# A Helical Minibinder on the Loops of a Rieske Protein

The starting design was an 86-residue minibinder that laid its first two helices across a loop-rich surface of the target, a Rieske domain-containing protein from Gammaproteobacteria.

Target sequence: MSDKLISTELPVQKNPNESSLEDGWHKVATSDAIKNGEALQVDNFATQLVVWRGEDGKVRALDLYCKHMGAALSCGEVDGNGIRCPFHAWKWNEEGNCDDIPYAKKIPTKAVTRSWQVKEESNDIMVMLQKA

Starting binder: QNGLTEKEAIESVEIEEELIKENPLPLEMQNEIMKDFTAFQYLYFPDKYKKIKKLLKDFKKKLNSGKLVPSKEMKKFLKKLKKLMQ

Predicted complex (target, then binder):
Amino acid sequence: MSDKLISTELPVQKNPNESSLEDGWHKVATSDAIKNGEALQVDNFATQLVVWRGEDGKVRALDLYCKHMGAALSCGEVDGNGIRCPFHAWKWNEEGNCDDIPYAKKIPTKAVTRSWQVKEESNDIMVMLQKA
Amino acid sequence: QNGLTEKEAIESVEIEEELIKENPLPLEMQNEIMKDFTAFQYLYFPDKYKKIKKLLKDFKKKLNSGKLVPSKEMKKFLKKLKKLMQ
């Protein structure tokens, strides 16, 4: 199973501080590109993102690659308002914290990823870039 | 932009170290997770990282030997891997 989910070459999460994009809101998708319970990979931003729509209808964005083993979260499943990694089903919430690991009681303290501010306006999904 | 930075690779190892230390899992499940971890780390490192690639390849062989690798040996492997990444 794991062999089928691992590509022969894994890309690296891009450093958003190295992007030529200016700070501010950037359109990454149209609202109808992501239905409730769906996740989308975004590559037209300062870094690769997973953007998903939770069961509450709200869109959320995290860095694309899971901090555990680098699997693309866009290949996972939406679970309530969080997203589950396809590899070991670690659940990531909108704040970028892992809040469930099915086979573990204690979540590793470094299981934190970058979350991104998201809004929907006039059928556009927008993500805020704020470089350091 | 292919490959991990040393910092990112060390953090991934530290996450796995903490998981194994803090969560008593059946040895069979630990072995399956470690197979995935080892294969994934192998894909992250370009071939020029020969010592790291050799360590990962050797441990992959142990994991695929048909015998379960003890948790103590997994911890030693993770320590060695982290040391090579520094």
């Amino acid at each position: 199973m794991s062999d089928k989910l691992i590509s022969t070459e894994l890309p690296v999460q891009k450093n958003p501080n190295e992007s030529s994009l200016e700070d501010g809101w950037h359109k990454v998708a149209t609202s109808d590109a992501i239905k409730n319970g769906e996740a989308l990979q975004v590559d037209n931003f300062a870094t690769q993102l997973v953007v998903w729509r939770g069961e509450d209808g709200k869109v959320r964005a995290l860095d694309l690659y899971c901090k555990h083993m680098g699997a693309a979260l866009s290949c996972g499943e939406v679970d309530g308002n969080g997203i589950r990694c396809p590899f070991h089903a670690w659940k990531w919430n909108e704040e970028g914290n892992c809040d469930d690991i099915p086979y573990a009681k204690k979540i590793p303290t470094k299981a934190v990823t970058r979350s991104w501010q998201v809004k929907e306006e006039s059928n556009d999904i927008m993500v805020m870039l704020q470089k350091a | 932009q292919n490959g991990l930075t040393e910092k990112e690779a060390i953090e991934s190892v530290e996450i796995e170290e903490e998981l194994i230390k803090e969560n008593p899992l059946p040895l069979e499940m630990q072995n399956e997770i470690m197979k995935d971890f080892t294969a994934f780390q192998y894909l992250y490192f370009p071939d020029k990282y020969k010592k790291i690639k050799k360590l990962l390849k050797d441990f992959k062989k142990k994991l695929n030997s048909g015998k379960l690798v003890p948790s103590k040996e997994m911890k030693k492997f993770l320590k060695k891997l982290k040391k090579l990444m520094q």

Helix 1 of the binder ran past the target's His68 and Trp90 and along the loop from Lys106 to Lys110. Helix 2 covered the target's Tyr103, His88 and Met69 and reached Leu10. Each step below changed the baseline, meaning the best design up to that point. All structures, and all gains, losses and ties in affinity, were computed rather than measured.

## Helix 1 and positions beyond it

Step 1 made the change E16D, and predicted affinity decreased sharply. The binder's Glu16 had formed a hydrogen bond with target His68, and with aspartate the binder could not be placed reliably. Aspartate keeps the charge but is one methylene shorter, so reach probably mattered here.

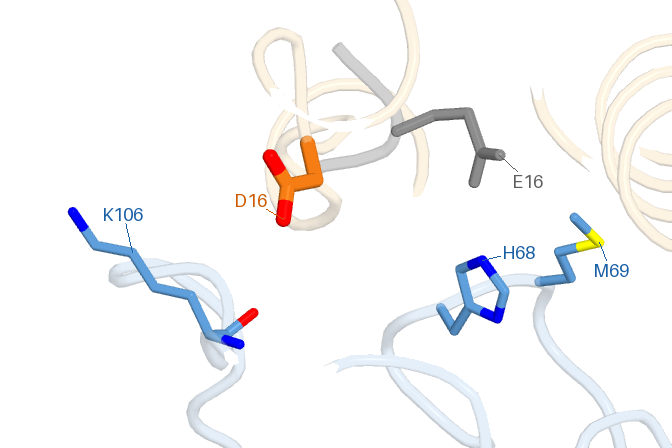
E16D laid onto the baseline pose near target His68, Met69 and Lys106, with the old side chain gray, the new one orange and target residues blue. Throughout, dashed lines are the polar contacts of just the one model drawn; the description keeps to bonds found in a majority of the models.

In step 2, K72S left predicted affinity essentially unchanged. Neither lysine nor serine at this helix 4 position made lasting contact with the target, and the change was not kept.

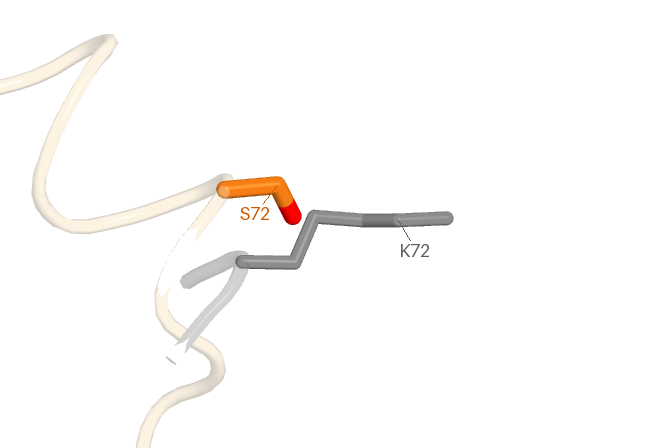
K72S, with no target residue close enough to be drawn.

Step 3 combined E14Q and L19I, a pair computed to be highly unfavorable. In helix 1, Glu14 had formed a salt bridge with target Lys110, while Leu19 had nestled against target Trp90, Tyr103 and Pro108. The variant had no dependable binding arrangement. Either the lost charge or the altered branching could have been responsible.

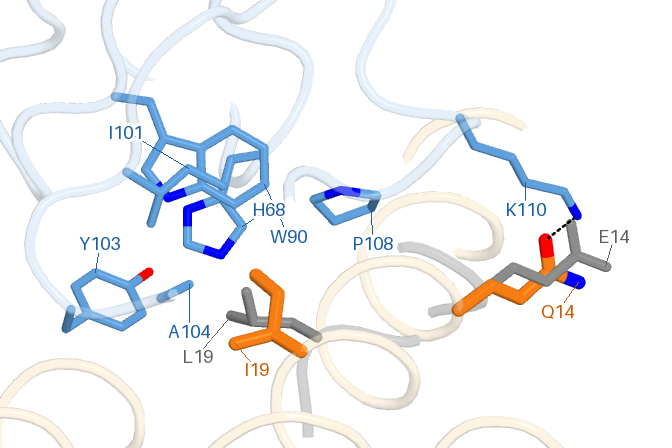
L19I and E14Q, with target residues including Trp90, Tyr103, Pro108 and Lys110.

E14K, tried alone in step 4, was expected to reduce affinity greatly. It replaced the acidic partner of target Lys110 with another positive charge, and the binder's position became uncertain. Turning attraction into repulsion is the likely explanation.

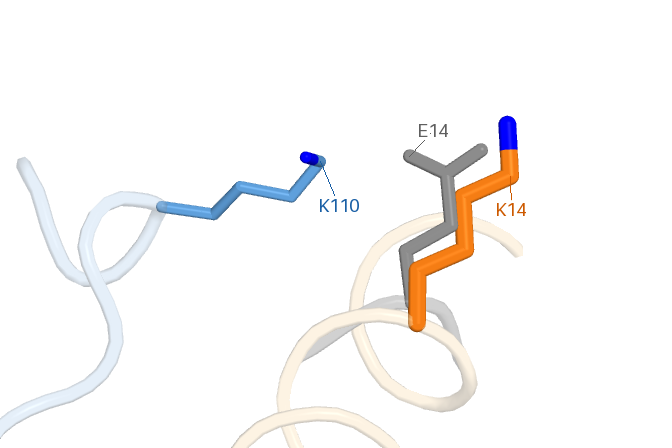
E14K beside target Lys110.

With I15E and A39G in step 5, predicted affinity decreased steeply. Binder Ile15 had rested among target Lys67, Trp90, Pro108 and Lys110, whereas Ala39 in helix 2 had only grazed target Ile6. No well-defined complex emerged. Burying a carboxylate is costly and glycine tends to weaken helices, so both changes may have contributed.

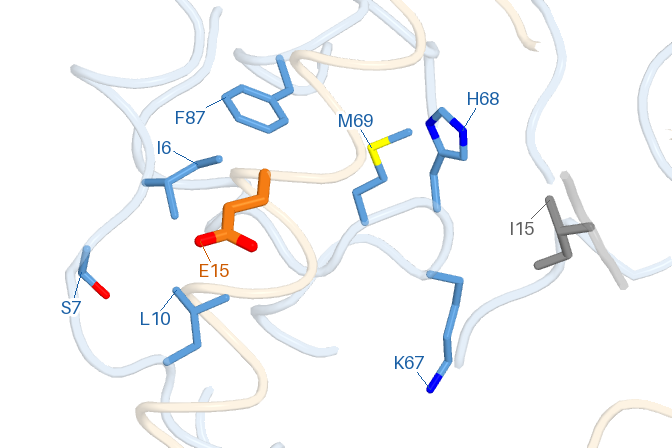
I15E superimposed on the baseline pose, with target residues including Lys67, His68 and Met69.

## Around target Tyr103 and Pro108

Step 6 introduced I33L, which was computed to be highly favorable and became the baseline. Ile33 in helix 2 had touched target Tyr103, and leucine kept that contact while also reaching target His88. Binder Asp36 gained contact with target Phe87, although binder Leu19 lost its contact with Tyr103. Leucine branches farther from the backbone and suits a helix better, which may have improved the fit against these rings.

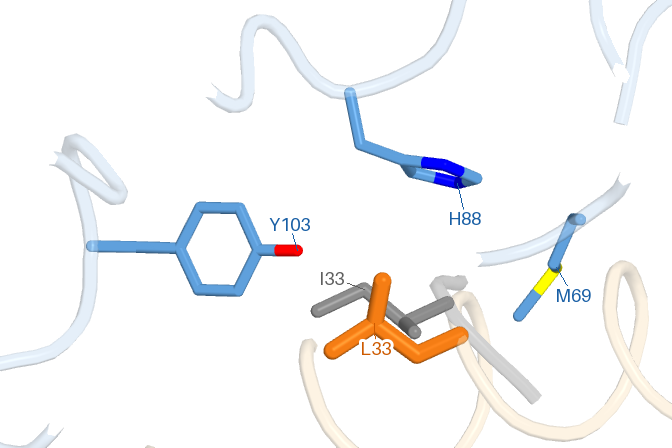
I33L among target Met69, His88 and Tyr103.

I15D and E32L followed in step 7 and produced a large decrease in predicted affinity. Binder Ile15 had lain against target Trp90, Pro108 and Lys110, while Glu32 in helix 2 had no regular partner. The variant could not be positioned with confidence. As in step 5, an acid at a largely nonpolar site was the natural suspect, but neither step isolated it.

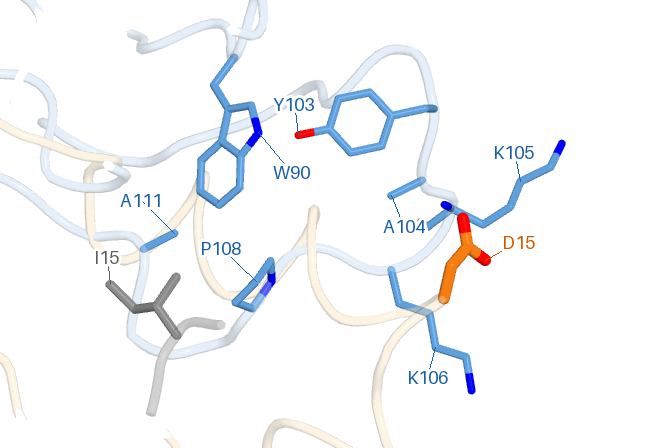
I15D overlaid on the baseline pose, with target residues including Trp90, Tyr103 and Pro108.

Step 8 paired E18F with E32R and was expected to reduce affinity substantially. Glu18 in helix 1 had leaned on target Pro108 and Thr109, hydrogen bonding to both the backbone and side chain of the threonine. Phenylalanine retained only the Pro108 contact, the binder shifted, and its Phe40 left target Gly70. Binder position 32 remained unengaged, making the lost hydrogen bonds the more plausible cause.

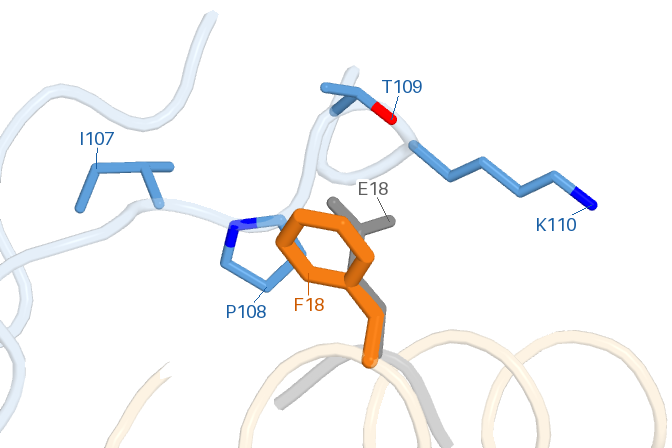
E18F beside target Ile107, Pro108, Thr109 and Lys110.

In step 9, L33I together with A39S was computed to be unfavorable. Restoring isoleucine gave up the contact with target His88, and serine lost alanine's faint touch on target Ile6. Binder Phe40 also parted from target Gly70, though binder Ser12 gained a hydrogen bond to the backbone of target His68. The result agreed with step 6, although the serine may have shared the cost.

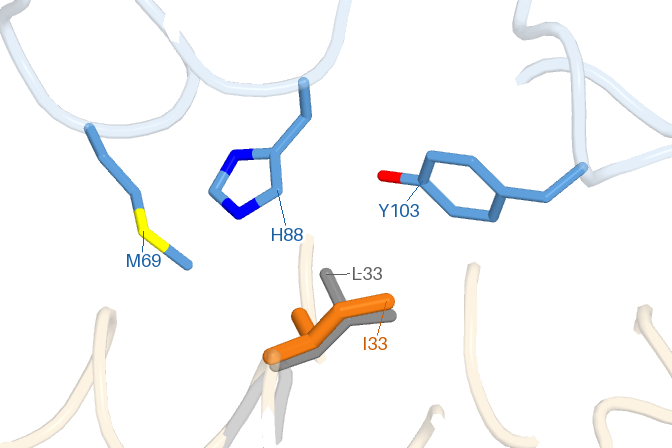
L33I with target Met69, His88 and Tyr103.

## The binder's N-terminal loop and helix 2

Predicted affinity decreased markedly when step 10 introduced G3Y. Both glycine and tyrosine at this loop position merely brushed target Val12. Elsewhere, binder Ser12 gained its bond to the target His68 backbone and binder Ile15 met target Lys67. These contacts do not explain the loss.

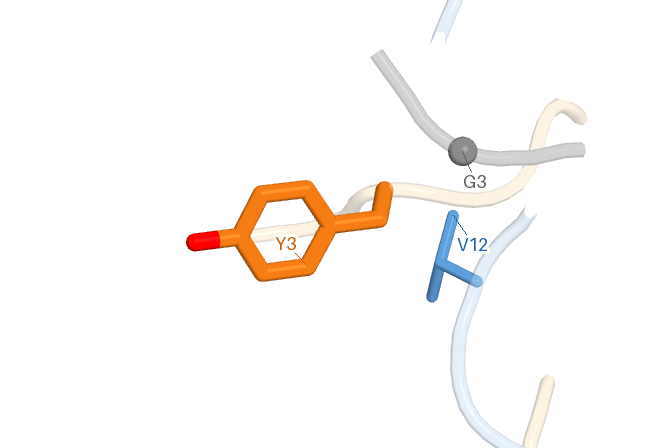
G3Y near target Val12.

D36M, the change in step 11, was computed to be strongly unfavorable. Asp36 in helix 2 had sat against target Met69, Phe87 and His88 and hydrogen bonded to the histidine. With methionine, no trustworthy placement was found. The longer, nonpolar side chain probably could not replace that bond or fit the same space.

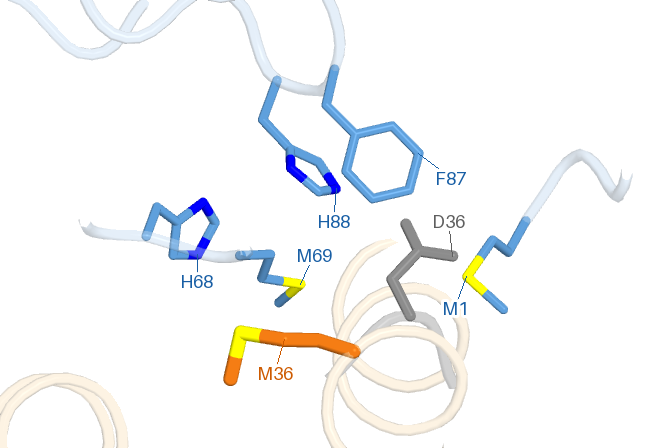
D36M laid onto the baseline pose, with target residues including Met69, Phe87 and His88.

Step 12 brought M29K and F37M, and predicted affinity increased. Both helix 2 positions kept their partners, Lys29 against target Tyr103 and Met37 against target Met69. The binder shifted, gaining the bond from its Ser12 to the target His68 backbone and the contact of its Ile15 with target Lys67, while its Leu33 lost target His88. Lysine's hydrocarbon stem can lie along an aromatic ring, and flexible methionine may have allowed the helices to settle, but neither change was tested alone. Both joined I33L in the baseline.

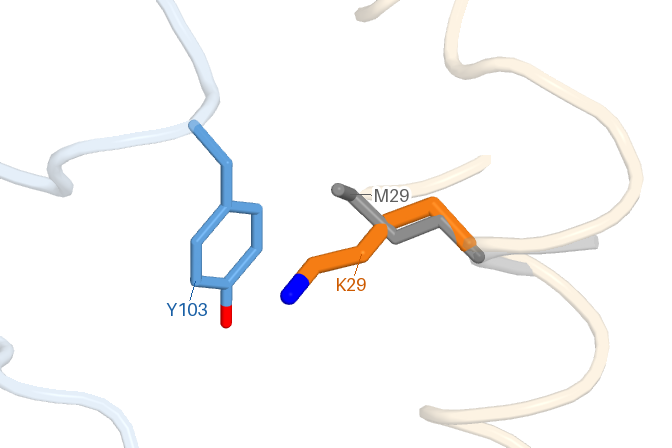
M29K beside target Tyr103.

In step 13, M37Y and Y44F were expected to reduce affinity. Binder Tyr37 still met target Met69, but removing the hydroxyl from binder Tyr44 coincided with loss of its contact with target Leu10. New contacts from binder Gln1 and Thr5 to target Val12, and from binder Leu33 to target His88, did not compensate. The added bulk or the missing hydroxyl could have been the cause.

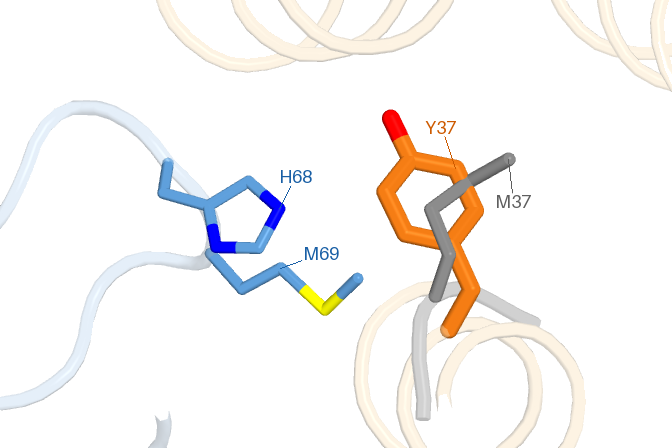
M37Y near target His68 and Met69.

## The target's Thr109 and His68 loops

The pair Q1R and E18V in step 14 was computed to be unfavorable. Arginine at the binder's previously unengaged N-terminus just skimmed target Leu10. Valine kept target Pro108 but lost the contact and hydrogen bonds with Thr109. Binder Leu33 gained target His88, while binder Leu19 left target Trp90 and binder Glu22 lost its salt bridge to target Lys106. Like step 8, this suggested a need for hydrogen bonding at position 18 without isolating it.

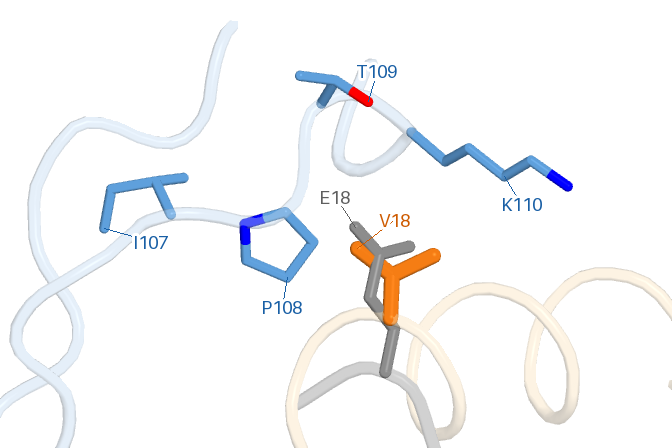
E18V beside target Ile107, Pro108, Thr109 and Lys110.

Step 15 applied E16D to the current baseline, and predicted affinity again decreased sharply. Binder Glu16 had still been bonded to target His68, and shortening it once more left the complex ill defined. The changes in helix 2 had apparently not relaxed the need for reach.

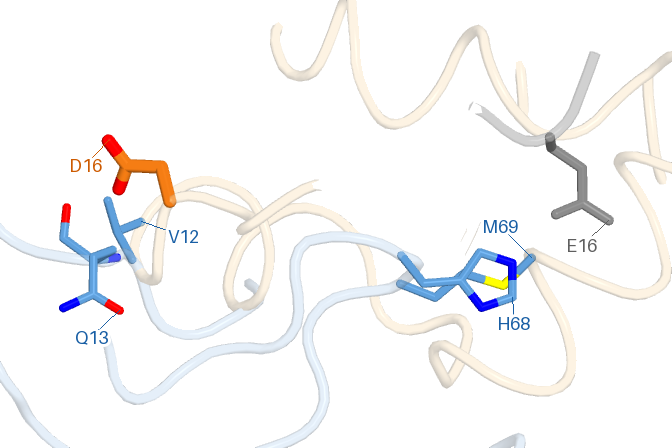
E16D superimposed on the baseline pose, with target Val12, Gln13, His68 and Met69.

F40Q, in step 16, was expected to reduce affinity. Phe40 in helix 2 had covered target Met69 and Gly70, whereas glutamine found no lasting partner, and binder Asp36 lost touch with target Phe87. A flexible amide seems a poor substitute for a broad nonpolar ring on this patch.

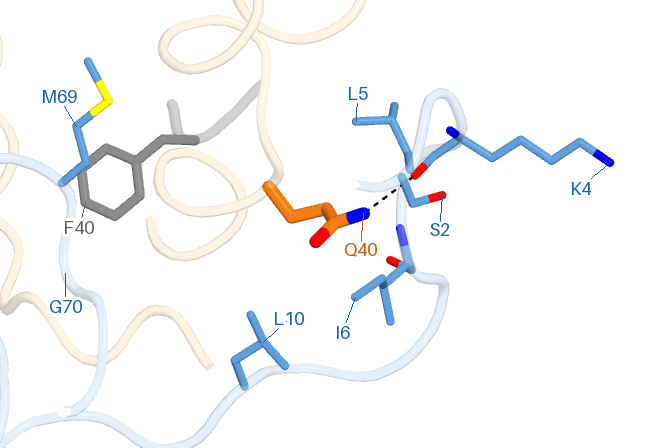
F40Q with target residues including Leu10, Met69 and Gly70.

Step 17 made the change E22D, which was computed to be about neutral and was not retained. This helix 1 position stayed in contact with target Lys106 but lost its salt bridge, suggesting that the charge pair contributed little.

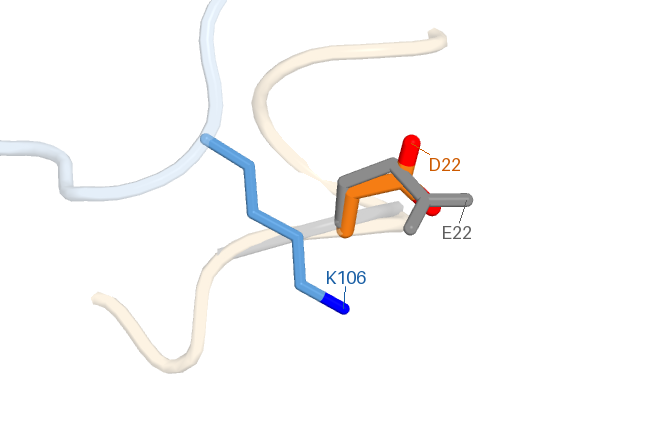
E22D beside target Lys106.

## The whole interface

The best design came from step 12 and carried M29K, I33L and F37M. Its predicted affinity was far higher than that of the starting design, and its interface was modelled with confidence.

Final binder: QNGLTEKEAIESVEIEEELIKENPLPLEKQNELMKDMTAFQYLYFPDKYKKIKKLLKDFKKKLNSGKLVPSKEMKKFLKKLKKLMQ

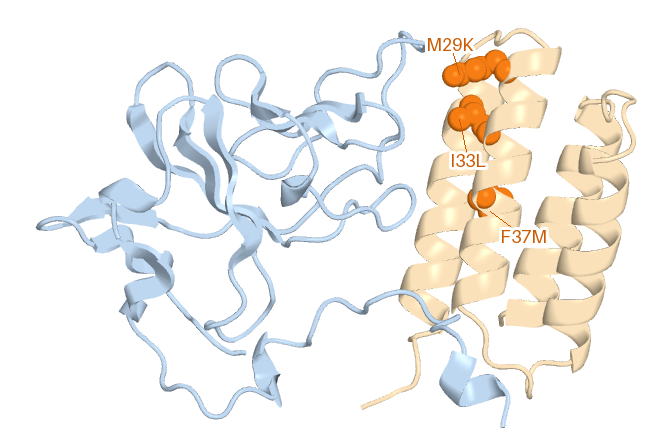
The final complex, with the target pale blue, the binder pale orange and the side chains that differ from the start as orange spheres.

On binder helix 1, the predictions favor glutamates at positions 14, 16 and 18, facing target Lys110, His68 and Thr109, and nonpolar Ile15 and Leu19 against target Trp90 and Pro108. The evidence for positions 15, 18 and 19 came only from paired changes.

On helix 2, they favor Leu33 beside target Tyr103, a hydrogen-bonding Asp36 at target His88, and the ring of Phe40 over target Met69 and Gly70, with flexible Lys29 and Met37 favored as a pair.

The predictions tolerate a shorter acid at binder position 22, but argue against shortening Glu16, reversing the charge of Glu14, replacing Asp36 with methionine or Phe40 with glutamine, and putting tyrosine at Gly3. Acids at position 15 and nonpolar side chains at position 18 are probably also best avoided.